# Substitutions in a minibinder against a DUF2147 domain-containing protein

The target was a DUF2147 domain-containing protein from Pseudomonadota.

Target sequence: MRAIQTFALLAAILPSLALAQASPVGRWKTIDDETGKVKSIVEITESGGKLRGQVVEILQSDRGPNPTCDKCKGANKDKPIKGMTILWDLVQGGDGWEGGTILDPAKGKTYRSKAKLIDANRLGVSGCVAFICREQVWVRE

Starting binder sequence: QYNFDELKERATPDDLEELERFRDDYLRDEAESSFHHHHHHHGGDGDERFISFLFRFIDELEQ

Backbone model:
């Protein structure tokens, strides 16, 4: 008589984890494209499904430690760039965020903006005039 | 590089409006800066200066 071996199968229940996805929210280093040095820290926050970016630190400035937006118009004219909102109204769409506005405080000009996470630690931030766009890569602090 | 007429040919109507608004704003700011610095020389075509600005913008993206 041959013995029958019974195999007990242990069902491992693995919870489906909603993995935390990288998000544009947080603190970002802006990089000088020509020197590779960090120019500033921008903090991106989200409220009501919209992203907002505020300059929280100035690390490198040709105009001293407390530069102002001398070329800005309206409420930002001659205001300190530290504390200034430079990115706003980005809403999630497609592979990233779009429909926003970015202010270049060096030129005092605004552009339509979009942004896309390149990876968890690199954010492509673009300013556009019509179909002409320039992307900068911000690096997570 | 494109000149301004070539850009207008490739633009949608909405793109064209945006380009023309941005150009007008650029040229107005340029004129105000020149007045405050007492520059009397306005060399070249204003559209050419605007297009040169845009091409530097594009070239930075390609770098």
């Amino acid at each position: 008589m041959r013995a029958i071996q019974t195999f007990a199968l242990l069902a491992a229940i693995l919870p489906s984890l909603a993995l935390a996805q990288a998000s544009p929210v947080g603190r970002w280093k802006t990089i000088d494209d020509e020197t590779g040095k960090v120019k500033s820290i921008v903090e991106i926050t989200e409220s009501g499904g919209k992203l907002r970016g505020q300059v929280v630190e100035i690390l490198q400035s040709d105009r001293g430690p407390n530069p102002t937006c001398d070329k800005c118009k309206g409420a930002n004219k001659d205001k300190p760039i530290k504390g200034m909102t430079i990115l706003w109204d980005l809403v999630q769409g497609g592979d990233g965020w779009e429909g926003g506005t970015i202010l270049d405080p060096a030129k005092g000009k605004t552009y339509r903006s979009k942004a896309k996470l390149i990876d968890a630690n690199r954010l492509g931030v673009s300013g556009c005039v019509a179909f002409i766009c320039r992307e900068q890569v911000w690096v997570r602090e | 590089q494109y000149n301004f007429d070539e850009l207008k040919e490739r633009a949608t109507p909405d793109d064209l409006e945006e380009l023309e608004r941005f150009r007008d704003d650029y040229l107005r700011d340029e004129a105000e800066s020149s007045f405050h610095h007492h520059h009397h020389h306005h060399g070249g075509d204003g559209d050419e200066r605007f297009i040169s600005f845009l091409f530097r913008f594009i070239d930075e993206l390609e770098q």

All structures and outcomes described here were computed with a structural model and remain unverified by experiment.

## F22A and L61N

The first variant paired F22A in binder helix 2 with L61N in helix 3 and was predicted to be harmless, about level with the start. Neither design could be placed reliably on the target, so losing these hydrophobic side chains revealed little. The starting design remained the current lead.

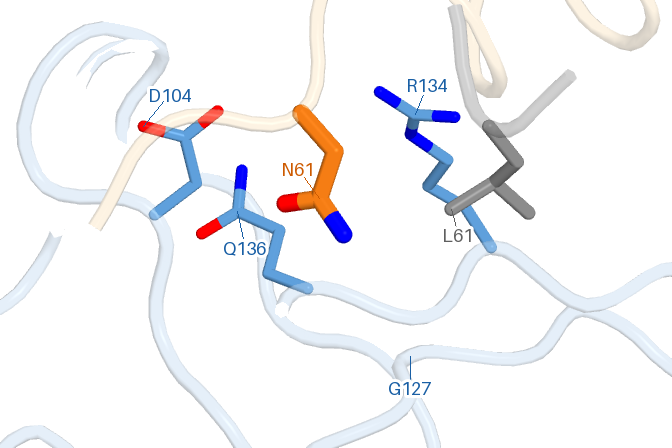
L61N near target D104, G127, R134 and Q136, with the old binder overlaid on the new pose (old side chain gray, new orange, target residues blue). Only one of the repeated predictions is pictured each time, with dashes for its possible hydrogen bonds; only those that persist from model to model count as bonds in the text.

## E18L and L61I

Combining E18L in helix 2 with L61I in helix 3 was predicted to be harmful. One substitution removed a charge and the other reshaped a hydrophobic side chain, but with the binding mode still undefined, no contact explained the decline. Both were dropped.

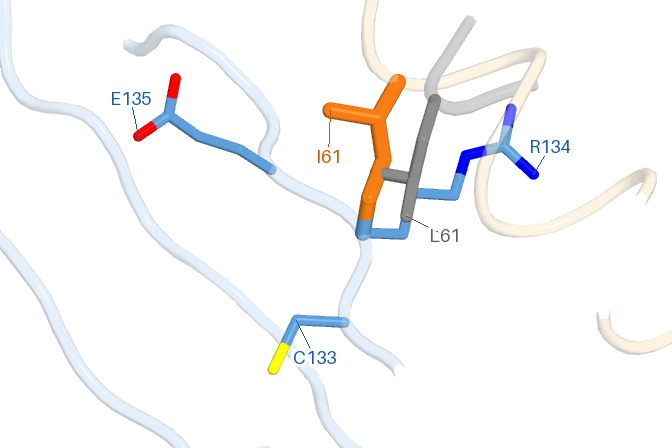
L61I with target C133, R134 and E135.

## F22Y

F22Y, which added a hydroxyl to an aromatic ring in helix 2, was predicted to be very helpful. The binder now took a definite position, with its Y22 lying against target Y111 and V129 and hydrogen bonding to Y111. The ring suited this hydrophobic patch, and the hydroxyl may have helped settle its orientation. This variant became the current lead.

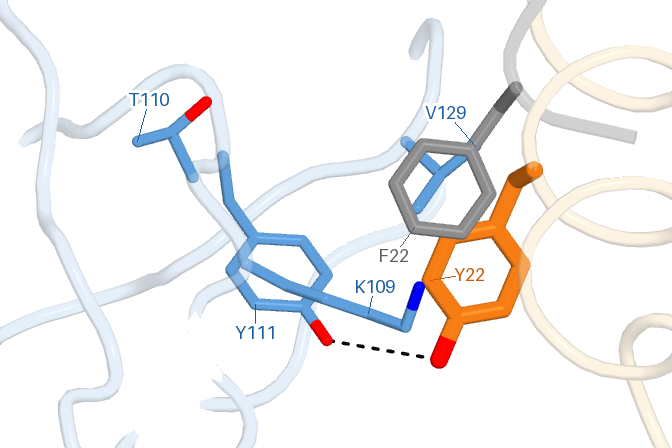
F22Y with target K109, T110, Y111 and V129.

## E48G and F50Y

The helix 3 substitutions E48G and F50Y were together predicted to be very harmful, and were discarded. Binder F50 had rested against target I132, C133 and R134, whereas binder E48 had no consistent partner. The variant had no dependable placement. A hydroxyl may fit poorly at that packing site, or glycine may have loosened the helix.

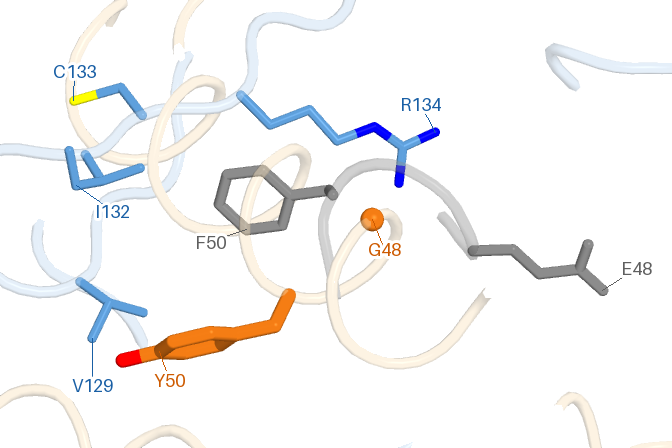
F50Y and E48G overlaid on the earlier pose, with target V129, I132, C133 and R134.

## H41R and D47E

A variant with H41R in a loop and D47E in helix 3 was predicted to be helpful and became the current lead. Binder D47 had formed a salt bridge with target R134. The longer E47 instead lay against target D104, K107 and Y111, making a salt bridge to K107 and a hydrogen bond to Y111. Binder D45 also gained a salt bridge to target K107.

These gains plausibly outweighed the nearby negative charge of target D104 and the lost packing of binder E18 on target V129. Binder position 41 only grazed the target, at A106 before and D62 after, but neither substitution was tested alone.

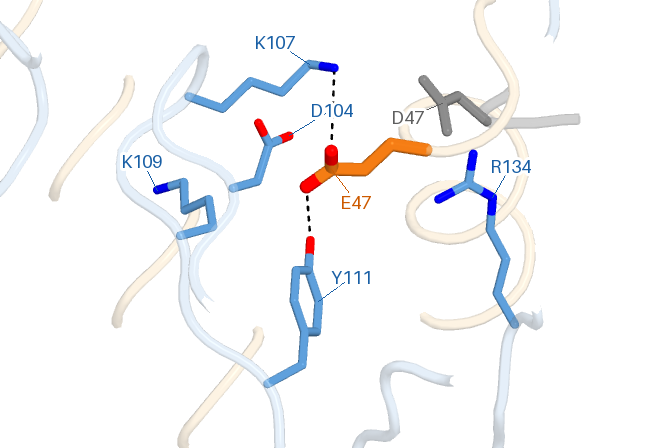
D47E with target D104, K107, K109, Y111 and R134.

## L7K

In helix 1, L7K was predicted to be very harmful and was not kept. Binder L7 had packed against target F131 and I132, and with lysine there the model found no convincing complex. A charged amine is probably costly to bury against such nonpolar side chains.

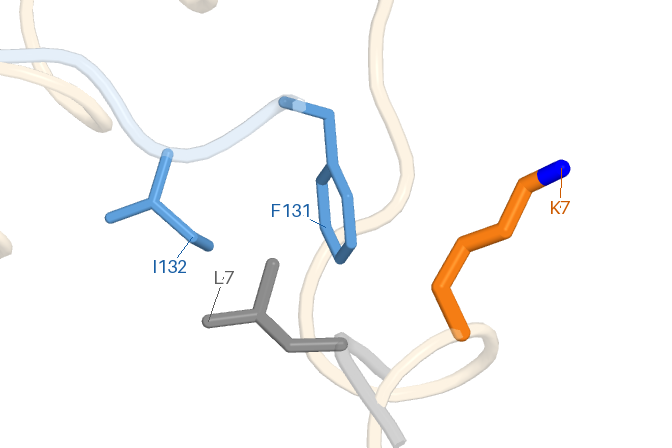
L7K overlaid on the earlier pose, with target F131 and I132.

## R10Q and R21A

R10Q in helix 1 and R21A in helix 2 were predicted to be strongly harmful as a pair, so both arginines stayed. Binder R10 had leaned on target F131, while binder R21 made no lasting contact. Without them the binding mode became uncertain. Arginine can lie along an aromatic ring in a way the shorter glutamine may not match, though R21A could also have contributed.

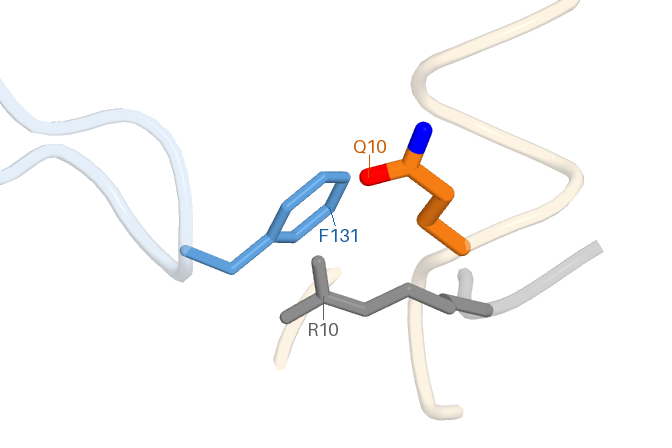
R10Q with target F131.

## Y26W and D45E

The prediction for Y26W in helix 2 with D45E in a loop was that they were very harmful. Binder Y26 had packed against target K109, and binder D45 had paired with target K107. Neither replacement held a steady contact. Binder E47 also lost its salt bridge to target K107, and binder L7 its contact with target I132. Although chemically conservative, the larger side chains may have shifted the fit. The current lead stood.

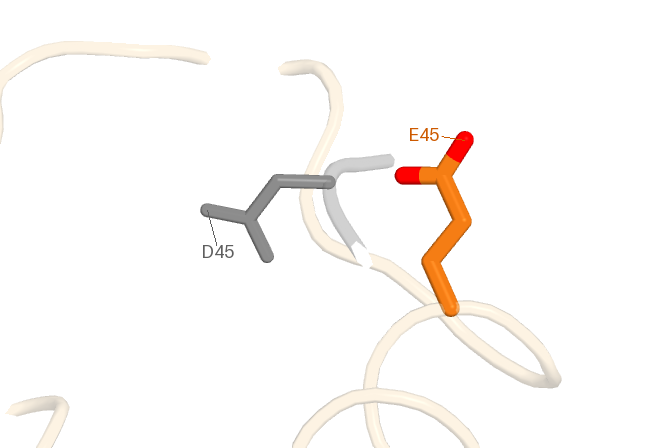
D45E with the old binder overlaid on the new pose and no target residue near enough to draw.

## L7Y and F57V

Introducing L7Y in helix 1 and F57V in helix 3 was predicted to be harmful. Both original residues had touched target F131 and I132. Binder V57 still did, but Y7 reached only F131.

Elsewhere, binder E18 gained packing on target V129, and binder L19 on target F131 and I132. Binder R10, Y26 and D45, however, lost their respective contacts with target F131, K109 and K107. Reshaping the hydrophobic cluster apparently cost more than it returned, and the pair was dropped.

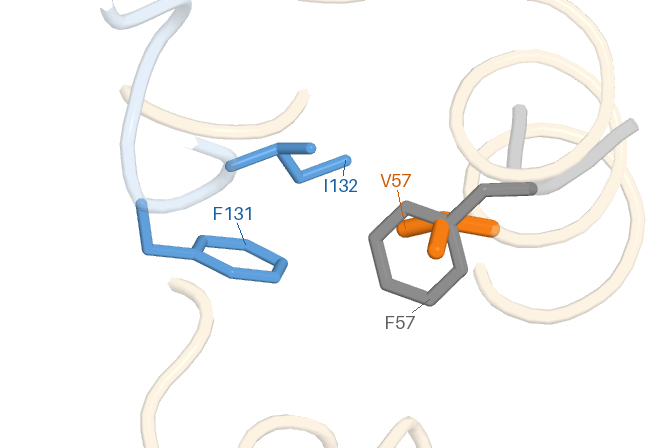
F57V with target F131 and I132.

## Y2E and D45H

The loop substitutions Y2E and D45H were predicted to be very harmful and were set aside. Binder Y2 had hydrogen bonded to the backbone of target C133, and binder D45 had formed a salt bridge with target K107. The variant could not be positioned with confidence. Histidine lacks the negative charge that suits a lysine, but its effect could not be separated from that of Y2E.

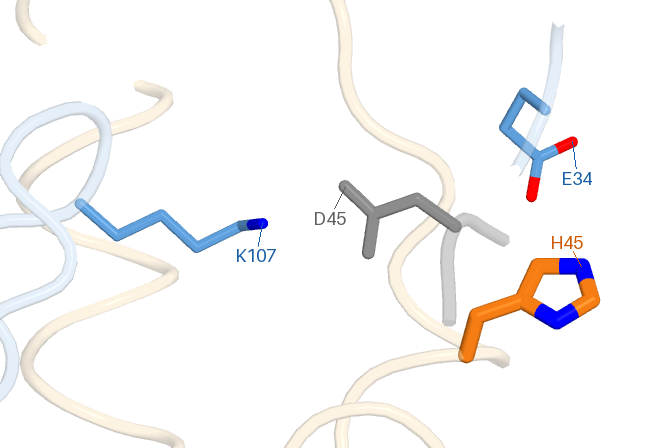
D45H overlaid on the earlier pose, with target E34 and K107.

## Y22F

Y22F restored the original helix 2 residue and was predicted to be very harmful. Binder Y22 had packed on target Y111 and V129 and hydrogen bonded to Y111. Removing the hydroxyl left no clear binding mode, suggesting that this sequence relied on that bond. The current lead kept its tyrosine.

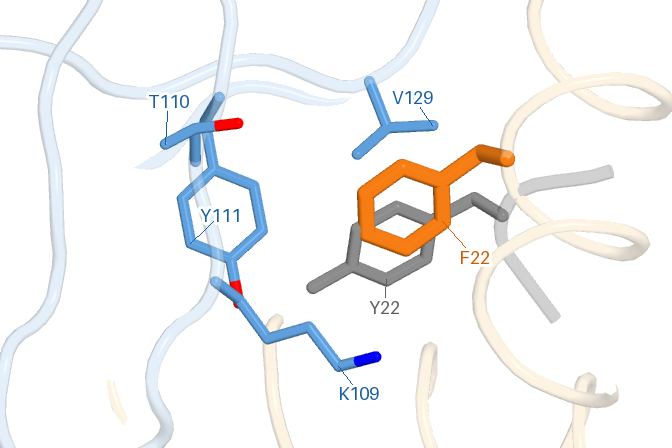
Y22F with target K109, T110, Y111 and V129.

## E18Y

On its own, E18Y in helix 2 was predicted to be strongly harmful, and it was rejected. Binder E18 had sat against target A130 and hydrogen bonded to its backbone. With tyrosine, no reliable complex emerged, perhaps because the bulky ring could not reproduce the carboxylate's close approach to the main chain.

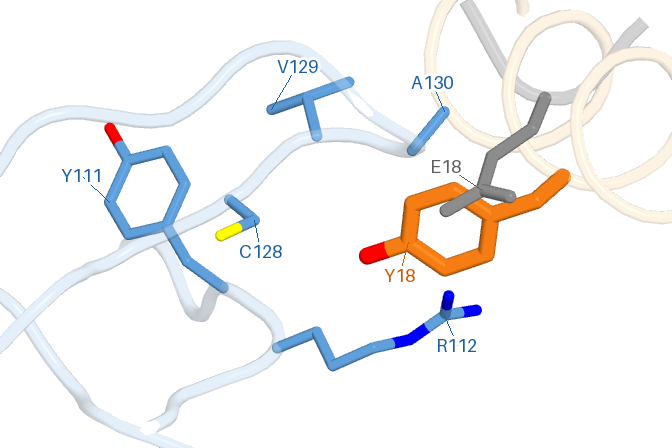
E18Y with target Y111, R112, C128, V129 and A130.

## L7Y and L54N

Pairing L7Y in helix 1 with L54N in helix 3 was predicted to be very harmful. Binder L7 had covered target F131 and I132, and binder L54 target V129 and I132. The variant lost its defined placement. Because L7Y had still allowed one alongside F57V, polar asparagine on a nonpolar patch was a plausible contributor, though never tested alone. Both leucines were retained.

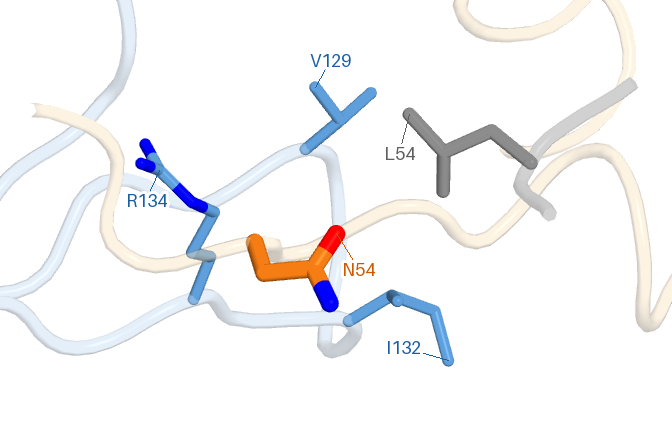
L54N overlaid on the earlier pose, with target V129, I132 and R134.

## D29Y

The helix 2 substitution D29Y was predicted to be very harmful and went no further. Binder D29 had made salt bridges with target K73 and K109. Neutral tyrosine could not balance those lysines, which likely explains why the binder no longer had a clear position.

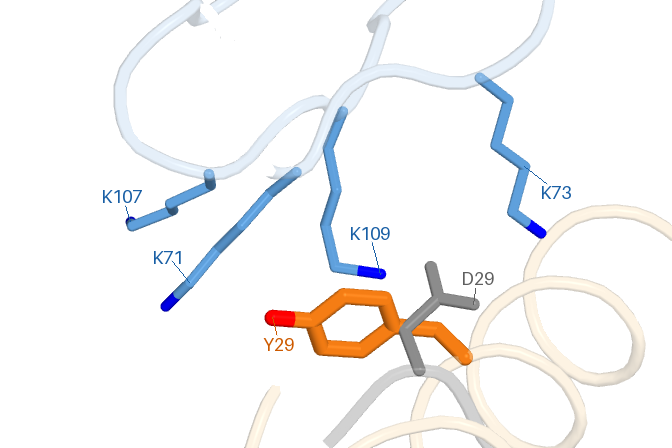
D29Y with target K71, K73, K107 and K109.

## F4L and Y22F

Together, F4L in helix 1 and Y22F in helix 2 were predicted to be helpful, and this variant became the current lead. Binder F22 kept the packing against target Y111 and V129 without the hydrogen bond.

Y22F alone had been very harmful in the same background, so F4L made the difference. The contacts did not show why, since neither F4 nor L4 of the binder steadily touched the target. A change in the binder's internal packing is one possibility.

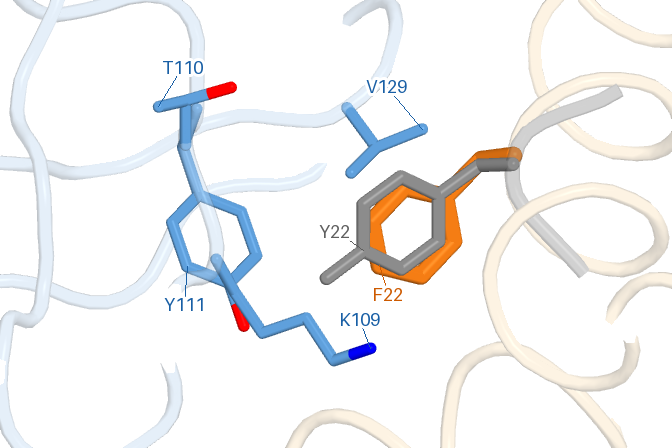
Y22F, made alongside F4L, with target K109, T110, Y111 and V129.

## D45W

D45W, in the loop before helix 3, was predicted to be harmful and was not adopted. It traded the salt bridge with target K107 for packing on target E34. Binder E47 stopped packing on target D104 and Y111, as did binder E48 on target K107. Binder Y2 gained contact with target I132 and a hydrogen bond to the backbone of target C133, apparently too little to compensate.

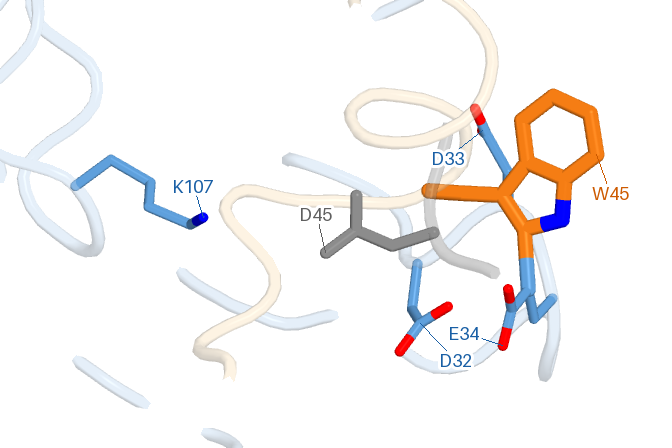
D45W with target D32, D33, E34 and K107.

## The final design: F4L, H41R and D47E

The best design carried F4L, H41R and D47E, with binder position 22 back at phenylalanine. It was predicted to be far better than the start, and its interface was modelled with confidence.

Final binder sequence: QYNLDELKERATPDDLEELERFRDDYLRDEAESSFHHHHHRHGGDGEERFISFLFRFIDELEQ

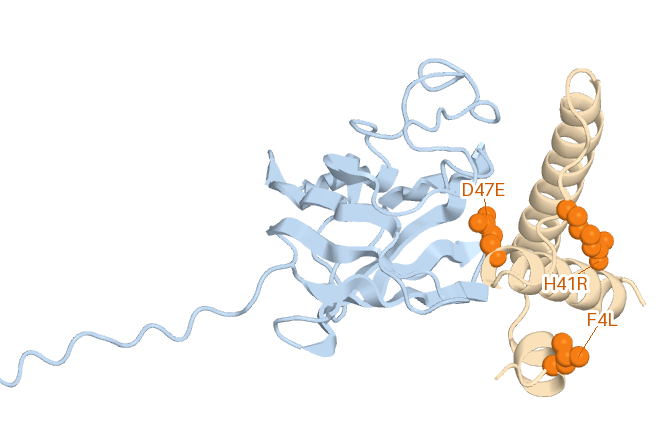
The whole final complex, with the target pale blue, the binder pale orange and side chains that differ from the start as orange spheres.

## What the target wants from a binder

The predictions favored nonpolar cover for target V129, A130, F131 and I132, supplied by binder L7, L19, F50, F53, L54 and F57. Binder R10 added packing on target F131, and binder E18 a hydrogen bond to the backbone of target A130. An aromatic ring at binder position 22 suited target Y111 and V129: tyrosine was preferred while the binder had F4, and phenylalanine worked with L4.

They also favored acidic side chains facing the target's lysines, with binder D29 at target K73 and K109, binder E30 at target K109, and binder D45 and E47 at target K107. Binder R49 supplied the opposite charge for target E34.

The predictions disfavored lysine at binder position 7 and bulky aromatics in place of binder E18, D29 or D45. Variants that made binder F50 or L54 more polar, enlarged Y26 or replaced R10 also fared poorly, although each carried a second substitution that may share the blame.